Scientist: The target is an EthD domain-containing protein from Botryosphaeriaceae: MAITSTILYPNTPGKKFDLEYYLNTHMSLTEKVWGPLGLTSWRVVEFKAGADGGPPPYRLKTETVWESREKLDAAVANEQTSTIFGDVANFTDEAWIGMLGEEVGRSQKS

The starting antibody Fv, with heavy (H:) and light (L:) chains each numbered sequentially, is: VH: EVQLVQSGAEVKKPGSSVKVSCKASGGNFKAAFISWVRQAPGQGLEWMGAILSFVNSVNYAQKFQGRVTITADESTSTAYMELSSLRSEDTAVYYCARAYGLSAPKDYWGQGTLVTVSS VL: NFMLTQPHSVSESPGKTVTISCTRSSGSIGSHHVQWYQQRPGSAPTTVIYENDKRPSGVPDRFSGSIDSSSNSASLTISGLKTEDEADYYCQSGDDEERVVIFGGGTKLTVL

Co-folded model of the target and the binder:
């Protein structure tokens, strides 16, 4: 069963997030380490506005999709994963929110 | 600065359970493994298991499988280790330790919690 | 799972060099990183070597680590021994596929 992980990064006024580093360095590192270990896809969405037209409460989400729960567990235990988790301080000093889930529906193209 | 602060010493009867807490401050609690390592008097370090709370990945040493339960509460940045069916040989100092990776270097350790199991 | 075997005790005089071995029972010592911890009486362990041969900030350069594939072992070497080096020393490795963490049995270093 494929597993989806979602990370939300907060949009706290005055706090920094280095988006260029995140996309060009952190996600490249993530693909290099986790790609061979069962990470099948990822995407990053930058939020531009809240539904009310004001600042969004979160600045960014990253979704990762994994072949299985077992592959995810093995990947996070892998020695090279320390380079991913240790890299977080290079783009944010804020706590983020993580969630695991399974896809339960999507639209079909006709 | 990362700090790990553990709950206080406990005296327990054989057959009971103990639950030790480990509160982390500083660092990214979700992205680090918290390991539990015990040390009986005059003995070496013995790994019991670890949790990565971000994905709820829990790993137990085979010796403790079925007797140990490791959990975490992200809202309080606190990990817990519960050991059941206590015996006198479970008398030990119980440490929590943090690492970025399951077998990675344990870069921060709690102060230790003495659990004494006596009849 | 595998075991890491250390000598029970070693002793040496101040100013001399000591080497503490850590032998892996099955699988290759080089397949996963080896860490070394120092533990003084009444204290939690602290890292003195990580990733086989690297020193954390604040650890003197007289502490060094190595691995040897032919003997399937890791070594912690302490040169210029000081009385403050008297402690218990543990090696640690693991296995990512088995998802285990393994400590060596520990070595008591006495500086006489």
């Amino acid at each position: 069963m494929a597993i989806t992980s979602t990370i939300l990064y907060p949009n706290t006024p005055g706090k920094k997030f280095d988006l260029e580093y995140y996309l060009n360095t952190h996600m490249s590192l993530t693909e290099k380490v986790w790609g061979p270990l069962g990470l099948t896809s990822w995407r990053v969405v930058e939020f531009k506005a809240g539904a009310d037209g004001g600042p969004p409460p979160y600045r960014l989400k990253t979704e990762t999709v994994w072949e299985s729960r077992e592959k995810l567990d093995a990947a996070v235990a892998n020695e090279q994963t320390s380079t991913i988790f240790g890299d977080v301080a290079n783009f944010t000093d804020e706590a983020w929110i993580g969630m695991l889930g399974e896809e339960v529906g999507r639209s079909q193209k006709s | 600065e990362v700090q790990l602060v553990q709950s206080g010493a406990e005296v327990k009867k054989p057959g009971s359970s103990v639950k030790v807490s480990c509160k982390a401050s500083g660092g990214n609690f979700k992205a680090a493994f918290i390991s539990w390592v015990r040390q009986a008097p005059g003995q070496g370090l013995e790994w019991m298991g670890a949790i990565l709370s971000f994905v709820n990945s829990v790993n137990y040493a085979q010796k403790f499988q079925g007797r140990v339960t490791i959990t975490a509460d992200e809202s309080t940045s606190t990990a817990y280790m519960e050991l059941s069916s206590l015996r006198s040989e479970d008398t030990a100092v119980y440490y929590c330790a943090r690492a970025y990776g399951l077998s990675a270097p344990k870069d921060y350790w709690g102060q230790g919690t003495l659990v004494t199991v006596s009849s | 799972n595998f075991m890491l075997t250390q000598p029970h005790s070693v002793s040496e005089s101040p100013g001399k060099t000591v080497t503490i071995s850590c032998t892996r029972s099955s699988g290759s010592i080089g397949s996963h990183h080896v860490q070394w911890y120092q533990q003084r009486p009444g204290s939690a362990p602290t890292t003195v070597i990580y990733e086989n041969d690297k020193r954390p900030s604040g650890v003197p350069d007289r502490f060094s680590g190595s691995i040897d594939s032919s003997s399937n072992s890791a070594s912690l070497t302490i040169s210029g021994l000081k009385t403050e080096d008297e402690a218990d020393y543990y090696c640690q490795s693991g296995d990512d596929e088995e998802r285990v963490v393994i400590f060596g049995g520990g070595t008591k270093l006495t500086v006489l």

All structures and binding effects here are computed rather than measured, so they may be mistaken.

The first variant combines H:A31F, H:F54M and L:D96L. H:A31 touches target F85, H:F54 rests against target I7 and W96, and L:D96 touches target N78 and hydrogen-bonds to the E79 backbone. Is affinity enhanced over our reference, the starting design?

Colleague: No, it is predicted to be diminished. H:F31 reaches target F85, V88 and W96, but H:M54 trades I7 for F85. L:L96 removes a negative charge near target E79 while giving up the hydrogen bond. The losses may outweigh the added packing, though no single mutation can be blamed.

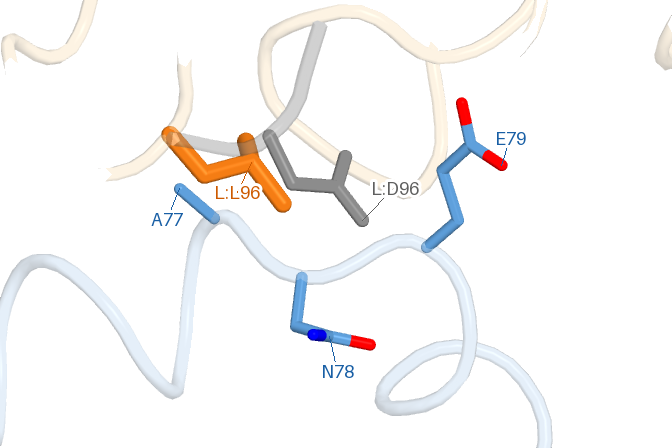
L:D96L beside target A77, N78 and E79, with the old side chain gray, the new one orange and target residues blue. These views use one predicted model apiece and draw its polar contacts as dashes; the text counts only contacts that most of the models share.

Scientist: L:H33 lies against target E79, hydrogen-bonding through both backbone and side chain. Is L:H33Y a stronger binder, a weaker binder, or no change?

Colleague: A weaker binder, as modelled. Tyrosine keeps the backbone bond, but its side chain bonds to target Q80 instead. Elsewhere, H:S57 and H:L52 lose their contacts with target D73 and F85, respectively. The larger ring may shift how the antibody sits.

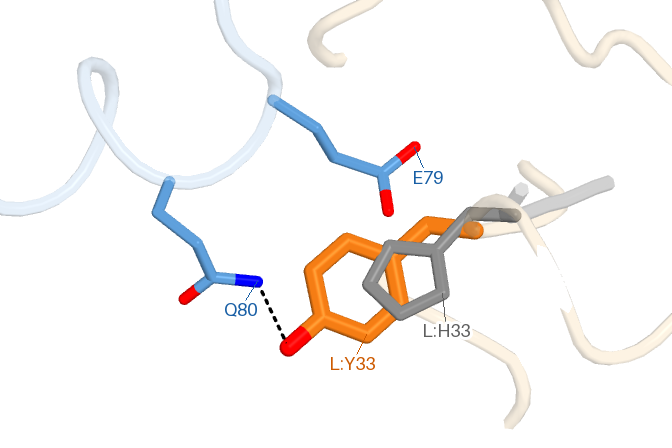
L:H33Y with target E79 and Q80.

Scientist: H:S57 hydrogen-bonds to target D73. Would H:S57E be a gain or a loss for binding?

Colleague: A predicted loss. The hydrogen bond disappears, and glutamate puts a negative charge beside the negative aspartate, so repulsion is the likely cause. H:K30 also loses its bond to the target W96 backbone.

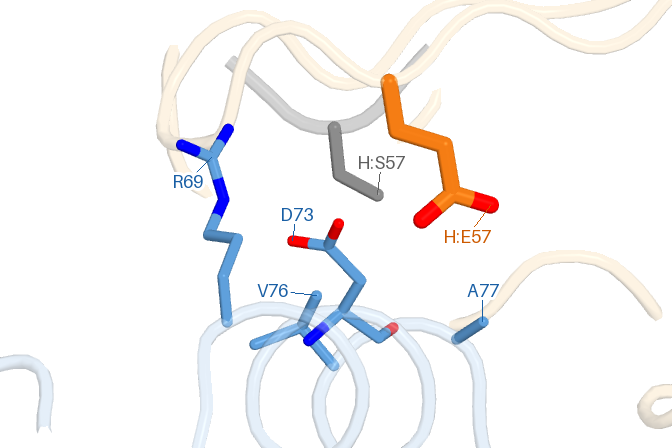
H:S57E with target R69, D73, V76 and A77.

Scientist: H:F54R replaces the CDR-H2 ring that contacts target I7 and W96. Does this variant show enhanced affinity?

Colleague: No, predicted affinity is greatly diminished. The antibody has no reliable placement on the target, so there are no new contacts to describe. A long, charged side chain probably suits this hydrophobic patch poorly, since burying a charge is costly.

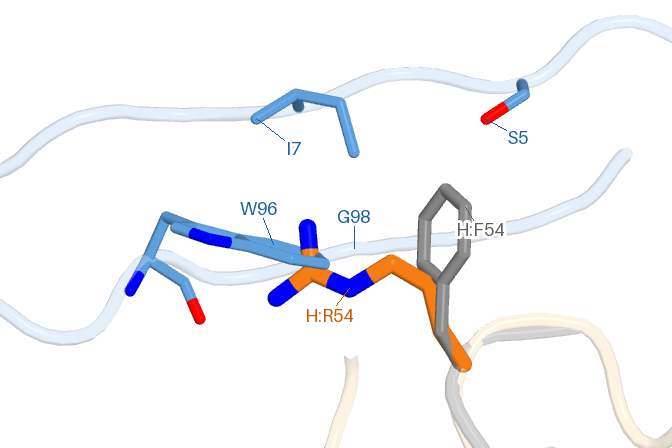
H:F54R laid onto the reference's pose, with target S5, I7, W96 and G98.

Scientist: Now H:F54R comes with H:S103R and L:D96G. H:S103 only grazes target E79, while L:D96 contacts target N78 and the E79 backbone. Stronger, weaker, or no change?

Colleague: Far weaker in the prediction, again without a trustworthy bound arrangement. H:F54R does comparable damage alone, so it is the likely cause, and the accompanying mutations fail to rescue it.

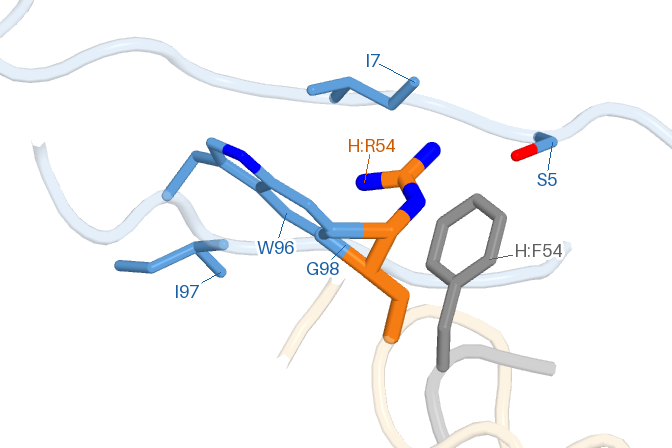
H:F54R in the combined variant, with target S5, I7, W96, I97 and G98.

Scientist: Would H:F54N, at that same site against target I7 and W96, be a gain or a loss?

Colleague: Neither one, by prediction. Asparagine keeps contact with target W96 and lets go of I7, while H:F33 loses target A77. The aromatic ring therefore seems dispensable. A small, neutral polar group is tolerated, which suggests that arginine's trouble is its charge or length.

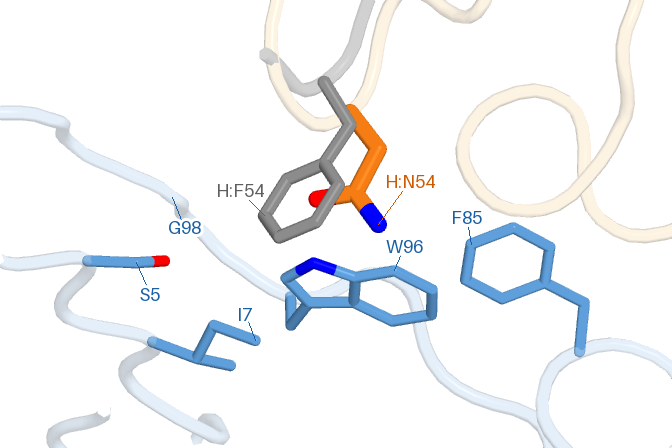
H:F54N with target I7, F85 and W96.

Scientist: Take H:S57F, H:S103R and L:R99Y together. In the reference, H:S57 bonds to target D73, H:S103 brushes E79, and L:R99 leans on D73 and A77. Is affinity enhanced?

Colleague: No, the computed affinity is comparable. H:F57 covers target D73, V76 and A77, H:R103 bonds to the A77 backbone, and L:Y99 touches A74 and A77. However, the serine's bond to target D73 and the L:H33 side-chain bond to E79 are gone, so gains and losses may cancel.

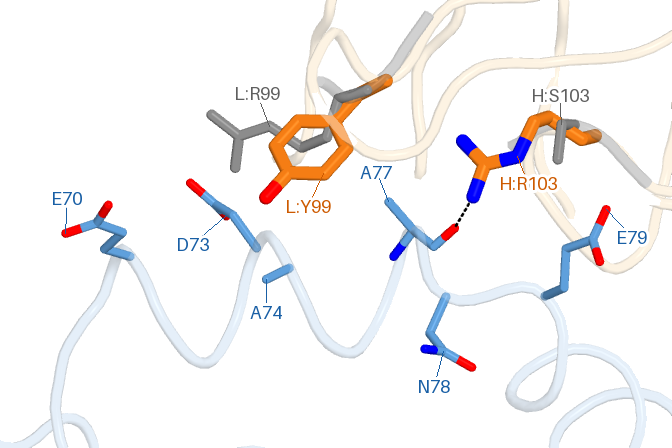
L:R99Y and H:S103R with target D73, A74, A77 and E79.

Scientist: H:N28 touches target W96, while L:H32 and L:H33 both meet target E79. How would you sort a variant with H:N28H, L:H32R and L:H33K: stronger, weaker, or unchanged?

Colleague: Essentially unchanged in predicted binding. H:H28 moves to target V88 and D93. L:R32 forms a salt bridge with target E79, and L:K33 keeps the backbone bond but not the side-chain one. L:E98 takes over from L:D96 at target N78 and E79. This looks like an exchange of similarly useful contacts.

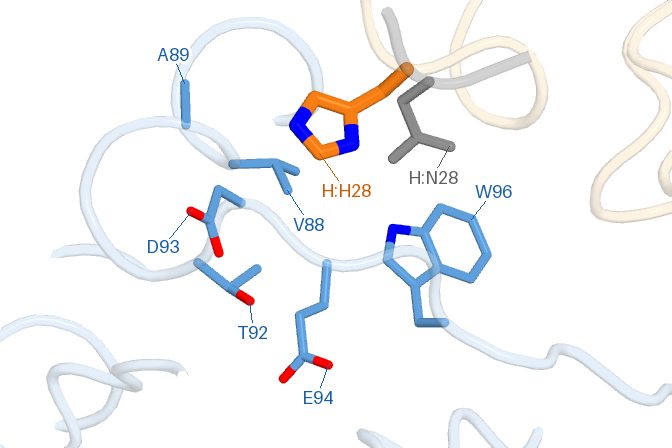
H:N28H with target V88, D93 and W96.

Scientist: What about H:A31V, H:S103T and L:H32N? The alanine touches target F85, the serine skims E79, and the histidine rests against E79. A gain or a loss?

Colleague: A predicted gain, and this variant becomes the reference. H:V31 reaches target W96 as well as F85, although H:N28 slips off W96. H:T103 and L:N32 contact target E79 much as their predecessors do. Valine may fill the space beside the aromatic rings better, but its contribution isn't separated from the others.

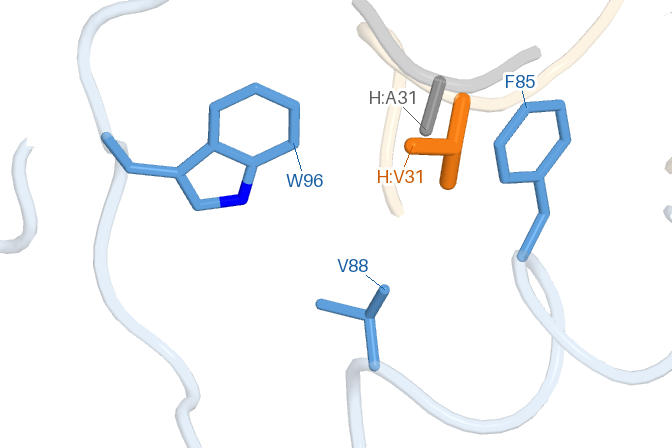
H:A31V with target F85, V88 and W96.

Scientist: H:K30 lies against target W96 and hydrogen-bonds to its backbone. Does H:K30N enhance affinity over the new reference?

Colleague: Yes, modelled affinity is enhanced, and the mutation carries forward. Asparagine preserves those interactions and adds target A95. Elsewhere, H:F33 gains target F85, while H:V55 loses L72 and V76. The shorter amide probably fits more closely against the target's A95 and W96 loop.

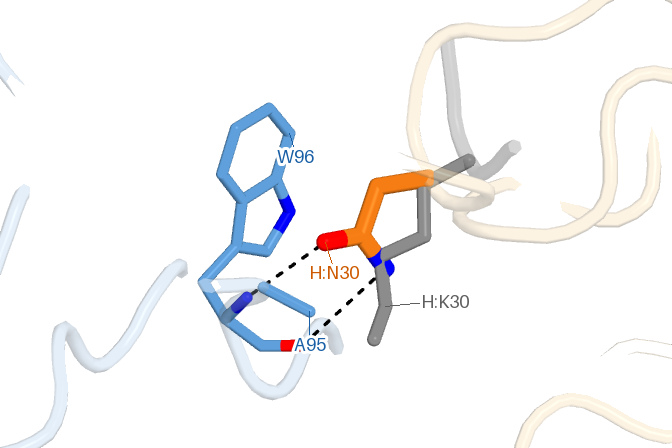
H:K30N with target A95 and W96.

Scientist: L:R99 sits against target D73 and A77. Does L:R99P count as stronger, weaker, or no change?

Colleague: No real change is predicted, so the reference stays. Proline scarcely reaches target A77, and L:D96 loses its hold on N78 and E79, while H:V55 regains target L72. These CDR-L3 contacts may contribute little overall.

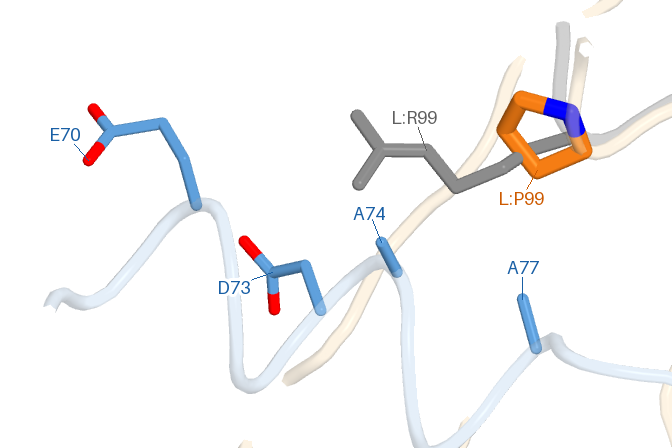
L:R99P with target E70, D73, A74 and A77.

Scientist: H:N28 now makes only glancing contact with target V88, E94, A95 and W96. Would H:N28W be a gain or a loss?

Colleague: A large loss in predicted binding. Tryptophan finds no stable contact with the target, H:N30 loses target A95, and H:F33 loses F85. Its bulk may disturb CDR-H1, since the smaller histidine is tolerated in an earlier combination, but the contacts don't fully explain so large a drop.

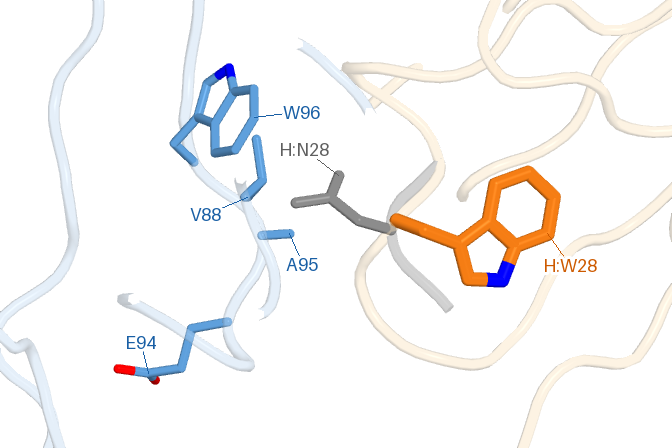
H:N28W with target V88, E94, A95 and W96.

Scientist: H:S57A removes the hydroxyl that bonds to target D73. Does this variant show enhanced affinity?

Colleague: No, it is expected to be comparable, and serine stays. Alanine only brushes target R69, D73 and V76. The hydrogen bond seems to be worth little, which supports repulsion as the reason glutamate fares worse here.

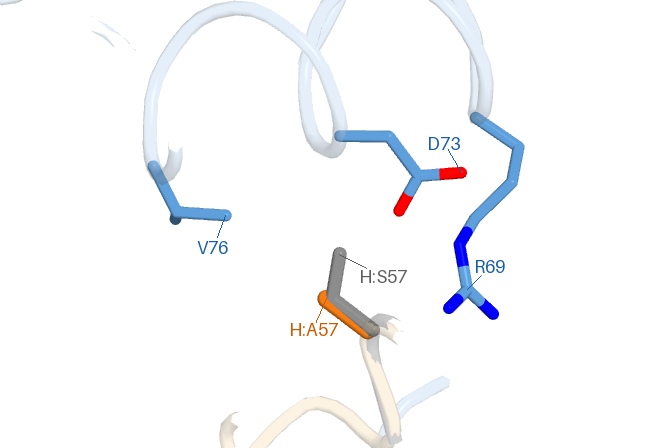
H:S57A with target R69, D73 and V76.

Scientist: H:A32 has no lasting contact with the target. Is H:A32V stronger, weaker, or no change?

Colleague: A stronger binder by prediction, and the new reference. Valine makes no lasting contact either. However, H:N28 now meets target A95 and L:N32 hydrogen-bonds to target E79, while H:F33 loses F85. The effect is presumably indirect, perhaps through packing within the antibody that adjusts CDR-H1.

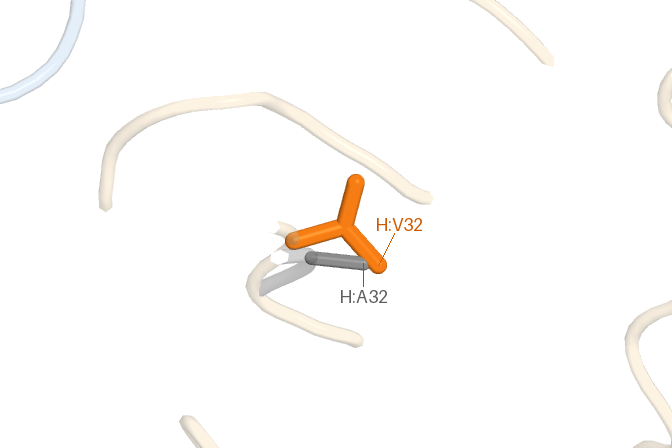
H:A32V, with no target residue close enough to be drawn.

Scientist: Consider H:F33M, H:F54Y and H:V55K. H:F33 touches target V76, and H:F54 meets I7, F85 and W96. H:V55 touches target L100 and bonds to R69 through its own backbone. A gain or a loss?

Colleague: A large computed loss. H:M33 has no stable target contact, and H:Y54 keeps target I7 and W96 but loses F85. H:K55 retains the backbone bond, adds a bond to target S5, and trades L100 for L72 and V76. Lost packing or a charge among hydrophobic residues could be responsible, but the effects can't be separated.

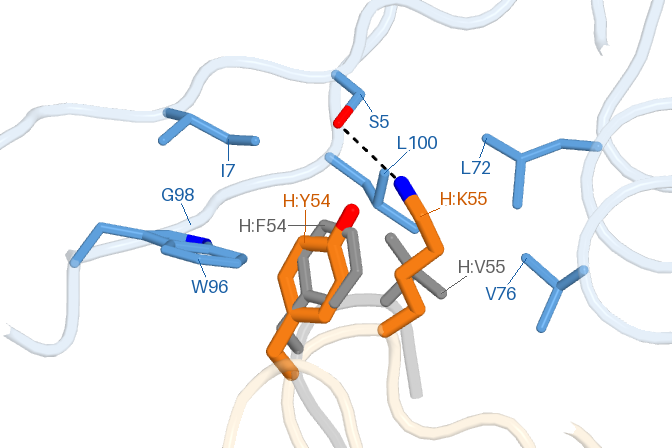
H:V55K and H:F54Y with target S5, I7, L72, V76, W96 and L100.

Scientist: H:N30 contacts target A95 and W96 and bonds to the W96 backbone. Does restoring lysine with H:N30K enhance affinity?

Colleague: No, predicted affinity is diminished. Lysine keeps the interactions with target W96, but both it and H:N28 lose A95, and H:V31 loses target V88. This agrees with the forward mutation: asparagine's advantage seems to lie in its fit near target A95, since either residue makes the hydrogen bond.

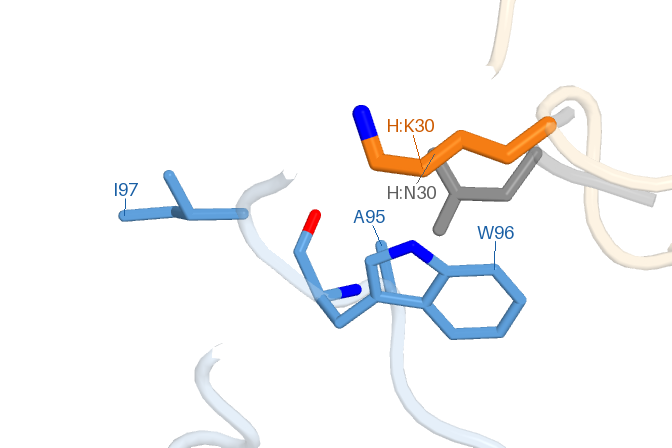
H:N30K with target A95, W96 and I97.

Scientist: Which design comes out best overall?

Colleague: The one carrying H:K30N, H:A31V, H:A32V, H:S103T and L:H32N. It is predicted to bind far better than the start, with a confidently modelled interface: VH: EVQLVQSGAEVKKPGSSVKVSCKASGGNFNVVFISWVRQAPGQGLEWMGAILSFVNSVNYAQKFQGRVTITADESTSTAYMELSSLRSEDTAVYYCARAYGLTAPKDYWGQGTLVTVSS VL: NFMLTQPHSVSESPGKTVTISCTRSSGSIGSNHVQWYQQRPGSAPTTVIYENDKRPSGVPDRFSGSIDSSSNSASLTISGLKTEDEADYYCQSGDDEERVVIFGGGTKLTVL

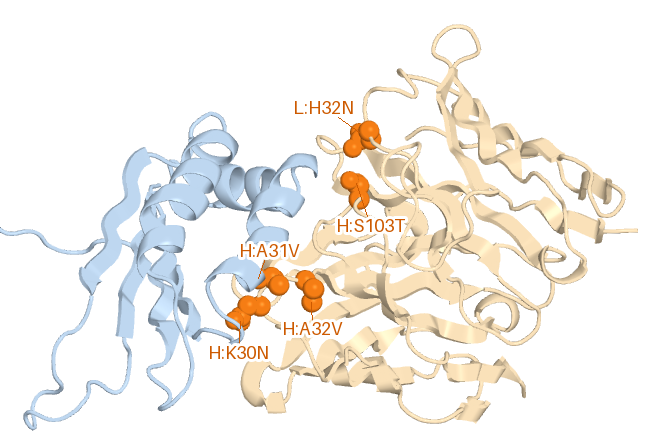
The final complex, with the target pale blue, the binder pale orange and side chains that differ from the start as orange spheres.

Scientist: So what does this target want from a binder?

Colleague: The predictions favor compact CDR-H1 side chains around target F85, V88, A95 and W96. That means asparagine at H:30 and valine at H:32, each supported by a single mutation, and valine at H:31, supported only in combination. H:F33, H:L52, H:F54, H:V55, H:Y100 and H:L102 supply the surrounding hydrophobic packing, though H:54 also accepts asparagine. At target E79, the favored design offers hydrogen-bonding partners in L:N32 and L:H33. H:57 and L:99 are more forgiving.

The predictions argue against arginine at H:54, a negative charge at H:57 beside target D73, tryptophan at H:28 and tyrosine at L:33. Lysine at H:55 is also suspect, though it appears only alongside other mutations.